# Reading side-chain swaps in a minibinder

The target is an HNH nuclease domain-containing protein from Actinomycetes.

Target sequence: MARRRQRPCLVCGTLTRNASRCDVHQAEWQKRQDQIRGSAHQRGYDTAWRKTAAAAVTQHRAQYGNWCPGWQVPAHAATDLTADHRVPKAHGGTDDPTNIQILCRSCNSRKHNRTA

Starting binder sequence: SETERMASDSRLFSREAFRAFVALINYIMKAAMSGKASKRDERKIERYRRVIARHGLKKFLLRMHRAFYRNAKNPKVKRIVAKYIREAEKLPDQ

Structure prediction before any mutation:
């Protein structure tokens, strides 16, 4: 059987019957791969949200123009529009279109500072 | 900026008035996307308009609606906003 033959660990050279690394360095390699997968998953979500947000702002401008519905100020003209979750994701909000509103940067900042 | 001007202009609004302005514009935007408001939503729009009028803010409301009309790109949205401008013009002067 091919796996009965010993070979040097790719990291330390200790002889192992493992395919690539001794038991110690295989465990460390696996831990690093698991961390990389978690980071890649977060990057994938951030990219998807940015695309969704950009589409929402474009659609809003196509209907209402450069218009902010306001947060603790009346609705007004604004060019610096951004997508915002009505219910924050930390509180269970989703990326569903019904949970997305468009606010200017000032109003978005006001909303996020309301507890201060 | 326009945001800072509106914030300055509205800093004396009561919480009730702020809530009414926010609710009203959101119902009008919803109505514009649907082509018209439901009967229930028309009652809400009328109620919030009366709250705003009771606070003496008719001129401010009209200024906001007219700015919305000028900014709207979709003719359907403009038509709906124009309707609500005409309704707001009927409010008592305060």
């Amino acid at each position: 059987m091919a796996r009965r033959r010993q070979r040097p660990c790719l990291v330390c050279g200790t002889l192992t019957r493992n395919a690539s690394r001794c038991d110690v360095h295989q465990a460390e390699w696996q831990k690093r791969q698991d961390q990389i997968r978690g980071s890649a998953h977060q990057r994938g979500y951030d990219t998807a949200w940015r695309k969704t947000a950009a589409a929402a702002v474009t659609q809003h401008r196509a209907q209402y123009g450069n218009w902010c519905p306001g947060w603790q100020v009346p609705a007004h003209a604004a060019t610096d529009l951004t997508a915002d979750h009505r219910v924050p994701k930390a509180h269970g909000g989703t990326d569903d279109p019904t949970n997305i509103q468009i606010l200017c940067r000032s109003c978005n900042s006001r909303k996020h500072n309301r507890t201060a | 900026s326009e945001t800072e001007r509106m914030a300055s202009d509205s800093r004396l609004f009561s919480r009730e008035a702020f809530r009414a302005f926010v609710a009203l514009i959101n119902y009008i935007m919803k109505a514009a996307m649907s082509g018209k408001a439901s009967k229930r939503d028309e009652r809400k729009i009328e109620r919030y308009r009366r709250v705003i009028a009771r606070h003496g803010l008719k001129k401010f409301l009209l200024r906001m609606h007219r700015a919305f009309y000028r900014n709207a790109k979709n003719p359907k949205v403009k038509r709906i906003v124009a309707k609500y401008i005409r309704e707001a013009e009927k409010l008592p002067d305060q």

Every structure and binding outcome here is inferred by computation rather than measured.

## 1. Mutant F21D/A67L

Q: In the starting binder, Phe21 in helix 2 rests on target Pro74, and Ala67 in helix 4 on target Trp67. What effect do F21D and A67L have on target recognition?

A: Predicted recognition suffers badly, and no reliable complex emerges. Aspartate may put charge against nonpolar proline, or leucine may crowd the tryptophan; the effects cannot be separated.

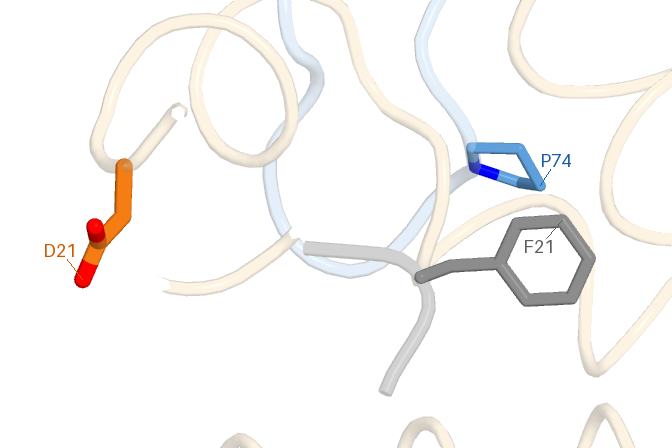
F21D overlaid on the earlier pose beside target Pro74, with the old side chain gray, the new one orange and the target blue. The close-ups each come from a single predicted structure, whose polar contacts are dashed; some don't hold up in repeat predictions, and the text doesn't count them.

## 2. Mutant M6F

Q: Binder Met6 in helix 1 touches target Pro74 and His76. Does the M6F mutant bind the target better or worse than the running best?

A: Worse, by prediction, and the binder's placement becomes uncertain. A rigid ring may not fit where flexible methionine does. The start remains the running best.

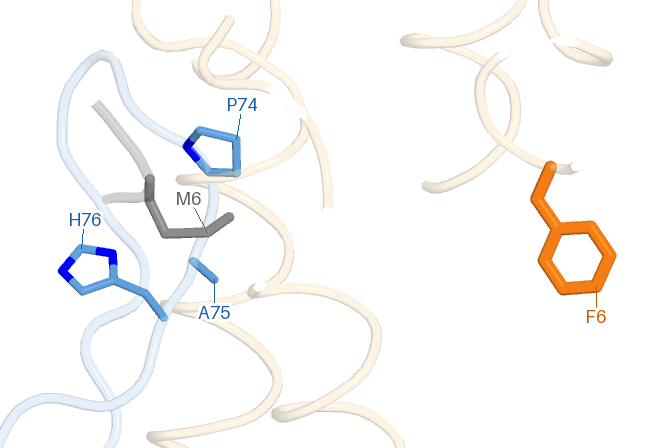
M6F overlaid on the earlier pose, with target Pro74, Ala75 and His76.

## 3. Mutant A67V/F68L

Q: In binder helix 4, Ala67 meets target Trp67, while Phe68 lies against target Tyr64 and Trp67. How do A67V and F68L change affinity?

A: They are predicted to lower it sharply, leaving no dependable pose. Leucine gives up contact between aromatic rings, and branched valine suits a helix less well than alanine. Either could contribute.

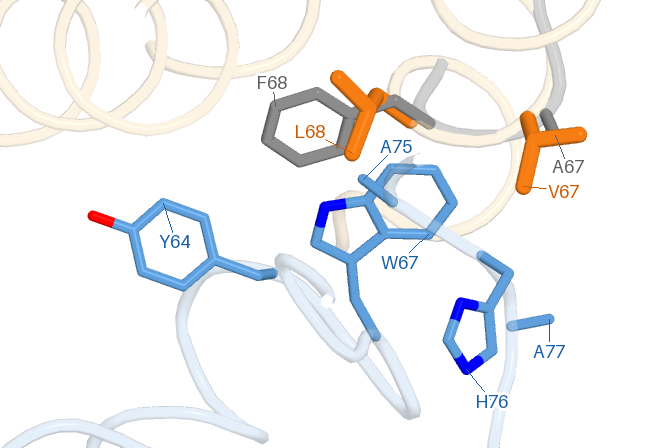
A67V and F68L overlaid on the earlier pose, near target Tyr64 and Trp67.

## 4. Mutant I25V/N71S

Q: Binder Ile25 in helix 2 touches target Pro69 and Ala75, and binder Asn71 in helix 4 touches target Trp67. Where does I25V/N71S stand relative to the running best?

A: Far ahead in predicted binding, so both swaps carry forward. Val25 keeps the same partners, while Ser71 stays against Trp67 and adds a hydrogen bond to the backbone of target Tyr64. Binder Thr3 leaves target Cys104, and binder Phe21 and Met64 ease away from target Pro74. The new bond may outweigh those losses, though the smaller valine could also help.

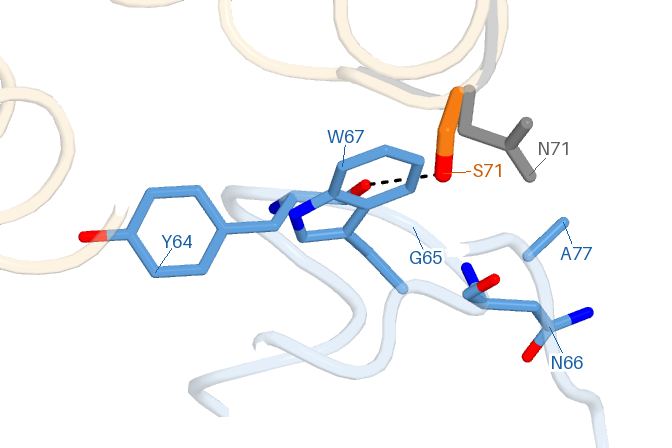
N71S with target Tyr64, Gly65, Asn66 and Trp67.

## 5. Mutant V25F/A72L

Q: Binder Val25 sits against target Pro69 and Ala75, and binder loop residue Ala72 shares a backbone hydrogen bond with target Tyr64. What do V25F and A72L do to recognition?

A: Modelled recognition suffers greatly, with no convincing bound arrangement. Phenylalanine may be too large for valine's space, although leucine could also disturb the loop.

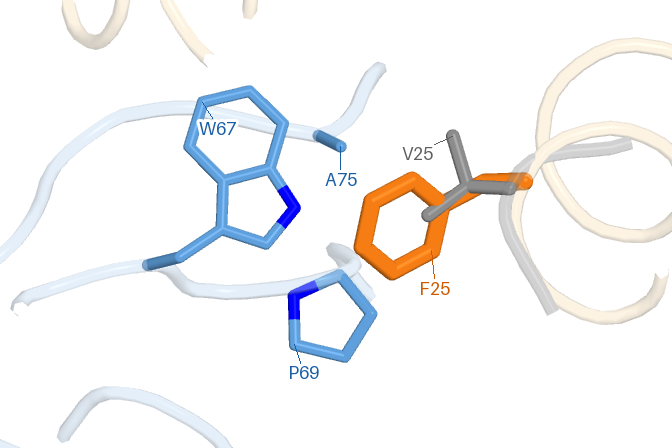
V25F overlaid on the earlier pose, with target Trp67, Pro69 and Ala75.

## 6. Mutant F21M/F68L

Q: Binder Phe21 now only grazes target Pro74, while binder Phe68 still meets target Tyr64 and Trp67. With F21M and F68L, does the binder hold the target better or worse than the running best?

A: Worse in the prediction. Met21 finds no consistent partner, and Leu68 retains both aromatic neighbours. Binder Met29 gains target Trp67, but binder Val25 loses target Pro69. Leucine may cover the rings less fully than phenylalanine, though the loss of Phe21 could matter too.

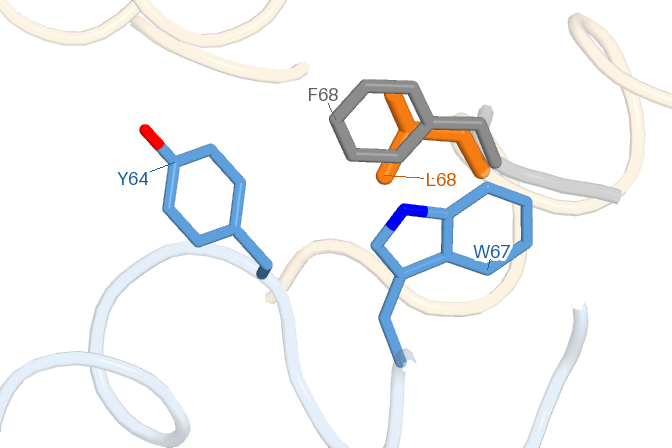
F68L with target Tyr64 and Trp67.

## 7. Mutant V25S

Q: Binder Val25 offers a nonpolar surface to target Pro69 and Ala75. How does V25S change affinity?

A: It raises predicted affinity, giving a new running best. Ser25 touches target Pro74 and Ala75 and hydrogen-bonds to the Ala75 backbone, while binder Val22 settles against target Gln72, Val73 and Pro74. Binder Met6 and Ser10 lose Pro74, and binder Met29 loses its backbone bond to target Tyr64. A small hydroxyl side chain plausibly satisfies the target's backbone while letting helix 2 sit closer.

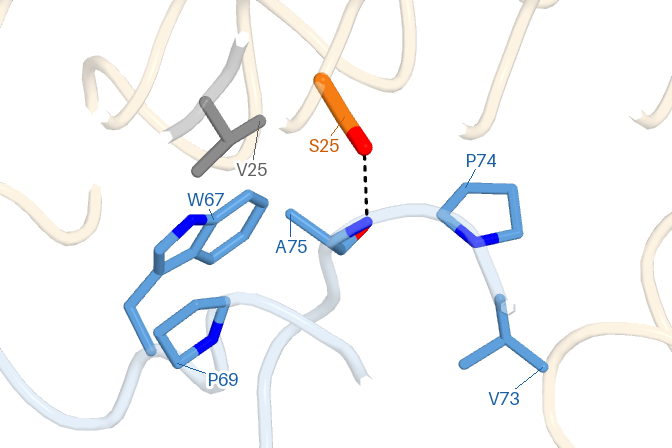
V25S with target Pro69, Pro74 and Ala75.

## 8. Mutant V22M/K73E

Q: Binder Val22 meets target Gln72, Val73 and Pro74. Binder loop residue Lys73 touches target Ala62 and Gly65 and pairs backbones with target Gln63. How do V22M and K73E affect recognition?

A: Computed recognition suffers severely, and the binder cannot be placed reliably. Longer methionine may crowd the target loop, or the charge reversal may be unfavorable where the target helix ends. Neither swap is isolated.

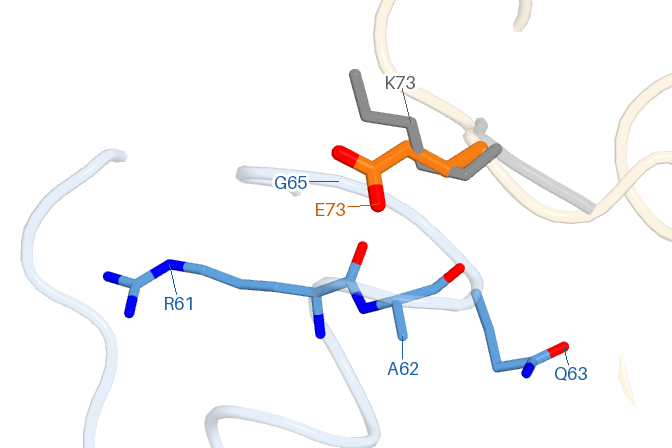
K73E overlaid on the earlier pose, with target Arg61, Ala62, Gln63 and Gly65.

## 9. Mutant V22L

Q: From helix 2, binder Val22 spans target Gln72 through Pro74. Where does V22L stand against the running best?

A: About level in predicted binding, so valine stays. Leu22 keeps Gln72 and Val73 but misses Pro74. Binder Phe18 loses target Val73 and Pro74, and binder Ser25 sits less snugly against target Ala75. The contacts do not explain why these losses cost so little.

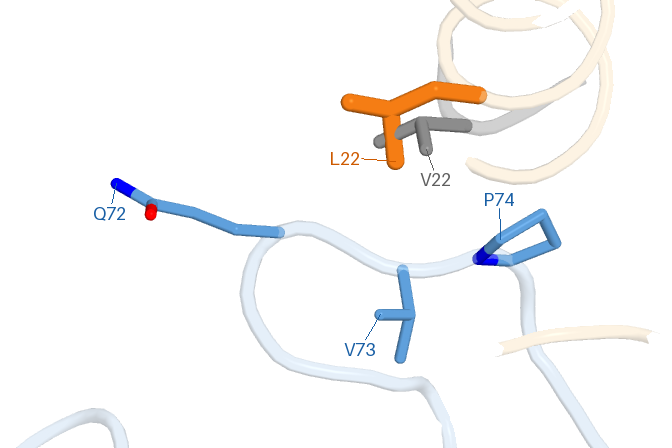
V22L with target Gln72, Val73 and Pro74.

## 10. Mutant A32V/M64N

Q: Binder Ala32 in helix 2 just brushes target Tyr64, and binder Met64 in helix 4 skims target Trp67, Pro74 and Ala75. Do A32V and M64N leave the binder gripping the target better or worse than the running best?

A: Better, as modelled, and both join the running best. Val32 remains marginal, whereas Asn64 hydrogen-bonds to the backbone of target Ala75. Binder Met29 gains Ala75 and loses target Tyr64, and binder Ser25 loses its packing against Ala75. Replacing loose nonpolar contact with a hydrogen bond is a likely benefit, though valine's share is unknown.

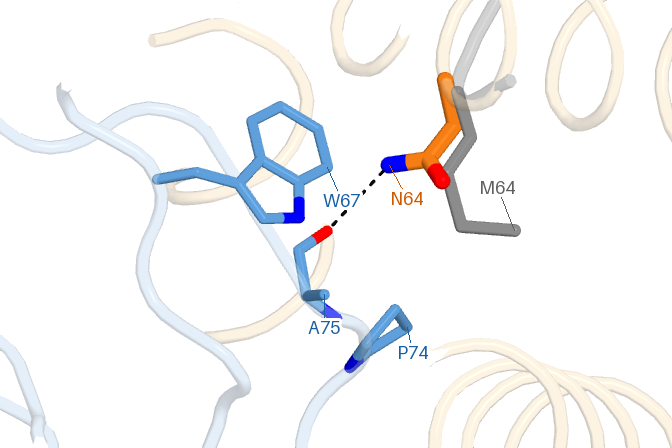
M64N with target Trp67, Pro74 and Ala75.

## 11. Mutant V22I/S71Y

Q: Binder Val22 contacts target Gln72 through Pro74. Binder Ser71 touches target Trp67 and now hydrogen-bonds to the backbones of target Tyr64 and Asn66. How do V22I and S71Y change affinity?

A: Predicted affinity is essentially unchanged, and neither is kept. Ile22 retains valine's partners. Tyr71 gives up the hydrogen bonds and lies against target Asn66, Trp67 and Ala77. Binder Val32 and Asn64 also gain packing with target Tyr64 and Trp67, respectively. Broader contact may offset the missing bonds.

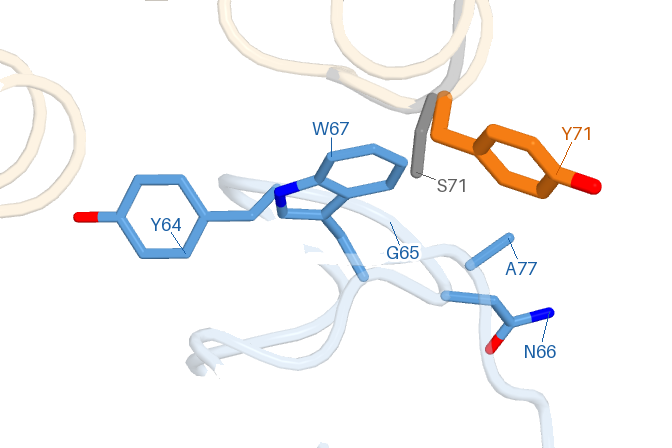
S71Y with target Tyr64, Asn66, Trp67 and Ala77.

## 12. Mutant M33V/A72L

Q: Binder Met33 in helix 2 leans on target Tyr64, while binder Ala72 now scarcely reaches target Gln63 and Tyr64. Where does M33V/A72L stand?

A: Behind the running best in predicted binding. Binder Leu72 and Val32 engage Tyr64, but Val33 hardly reaches it. Binder Met29 loses target Trp67 and Ala75, which binder Asn64 and Ser25 respectively pick up, and binder Ser71 loses its bond to target Asn66. Either valine's shorter reach or leucine's bulk could be responsible.

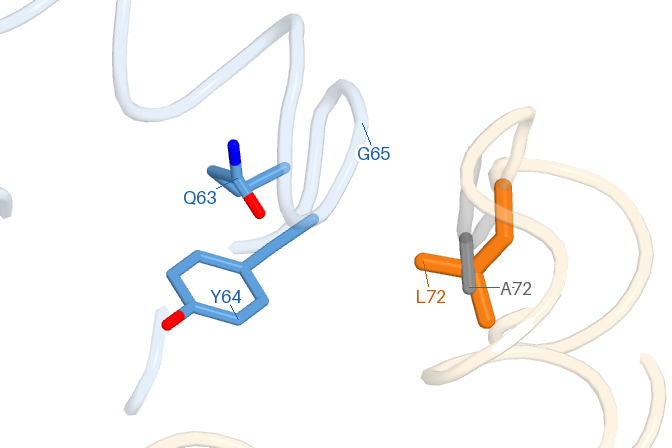
A72L with target Gln63, Tyr64 and Gly65.

## 13. Mutant E4Q/F18I

Q: Binder Glu4 in helix 1 touches target His76, and binder Phe18 in helix 2 covers target Val73 and Pro74. What effect do E4Q and F18I have on recognition?

A: Modelled recognition looks essentially the same, so the running best stands. Gln4 adds a hydrogen bond to His76, while Ile18 makes no lasting contact. The gain and loss may cancel, or both may be minor.

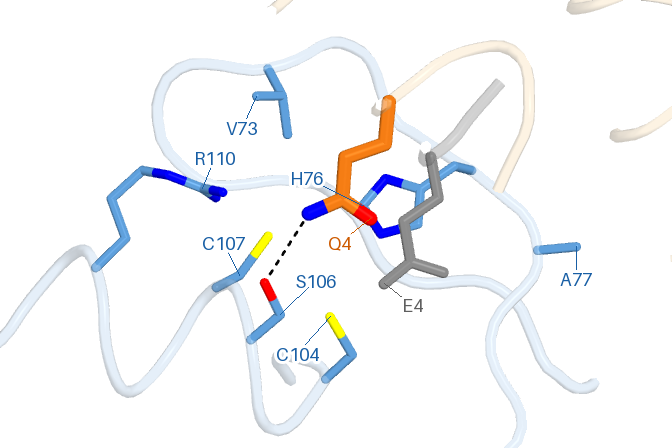
E4Q with target Val73, His76 and Ala77.

## 14. Mutant N64Q

Q: Binder Asn64 hydrogen-bonds to the backbone of target Ala75. Does the N64Q mutant bind the target better or worse than the running best?

A: Neither; predicted binding is about equal, and asparagine stays. Gln64 preserves the bond and also touches target Trp67, suggesting that the amide matters more than the exact side-chain length.

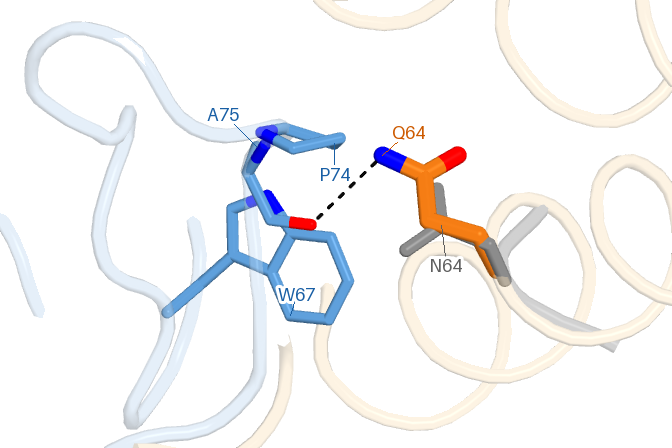
N64Q with target Trp67, Pro74 and Ala75.

## 15. Mutant F21W/F68K

Q: Binder Phe21 again rests on target Pro74, and binder Phe68 on target Tyr64 and Trp67. How do F21W and F68K change affinity?

A: Expected affinity falls steeply, with no trustworthy complex. Lysine would bring charge to an aromatic patch, and tryptophan may be too bulky beside the proline. Either could upset the fit.

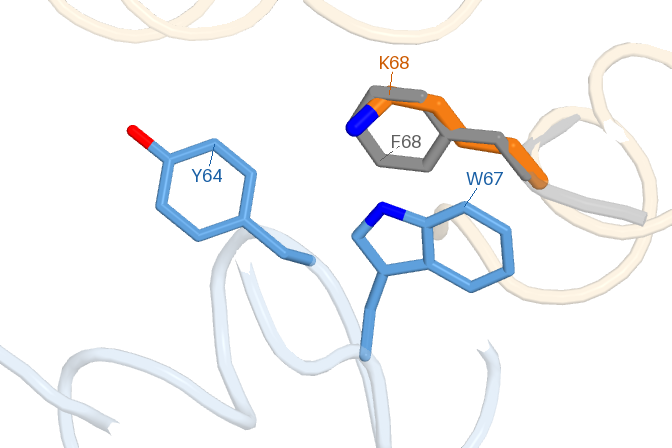
F68K overlaid on the earlier pose, with target Tyr64 and Trp67.

## 16. Mutant S71Y

Q: Binder Ser71 bonds to the backbones of target Tyr64 and Asn66 and touches target Trp67. Where does S71Y alone stand relative to the running best?

A: Level in computed binding, so serine remains. Tyr71 again exchanges those bonds for contact with target Asn66, Trp67 and Ala77, which suggests that the ring can compensate without help from V22I.

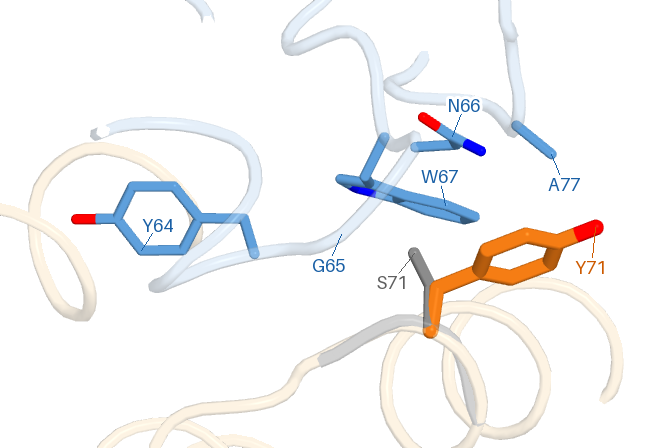
S71Y beside target Tyr64, Asn66, Trp67 and Ala77.

## 17. Mutant S1V

Q: Ser1, at the binder's tip, lightly brushes target His76 and Ala77. What does S1V do to recognition?

A: Predicted recognition looks much the same, and the swap is not kept. Val1 settles against His76, but a contact from a probably mobile chain end may be worth little.

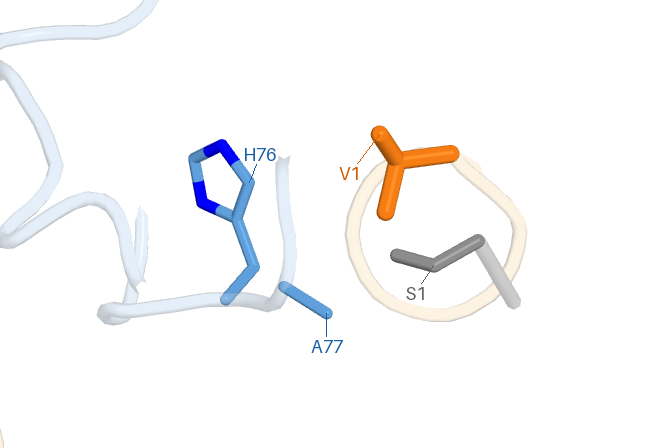
S1V with target His76 and Ala77.

## What this target wants from a binder

The best design overall is mutant 10, which carries I25S, A32V, M64N and N71S and is predicted to bind far better than the start.

Final sequence: SETERMASDSRLFSREAFRAFVALSNYIMKAVMSGKASKRDERKIERYRRVIARHGLKKFLLRNHRAFYRSAKNPKVKRIVAKYIREAEKLPDQ

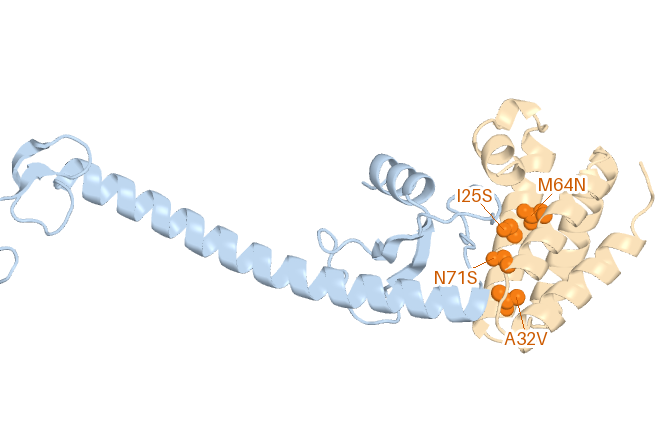
The whole final complex, with the target pale blue, the binder pale orange and side chains that differ from the start as orange spheres.

The predictions favor polar side chains that reach the target's backbone. Serine at binder position 25 and an amide at 64, asparagine or glutamine, both bond to target Ala75. Serine at binder position 71 bonds to target Tyr64 and Asn66, although tyrosine does about as well through packing.

Around these bonds, the favored surface is nonpolar. Binder Met29, Met33, Ala67, Phe68 and Val77 together cover target Tyr64 and Trp67. Binder Phe21 and Val22 meet the loop around target Pro74, with leucine or isoleucine tolerated at 22. Binder Lys73 and Asn74 pair backbones with target Gln63, while binder positions 1, 4 and 18 appear more forgiving.

The predictions argue against phenylalanine at binder position 6. They also disfavor replacing binder Phe21 or Phe68, adding bulk at 25, 67 or 72, shortening Met33, and combining Met22 with Glu73. Those latter warnings all come from paired swaps, so each position's share remains uncertain.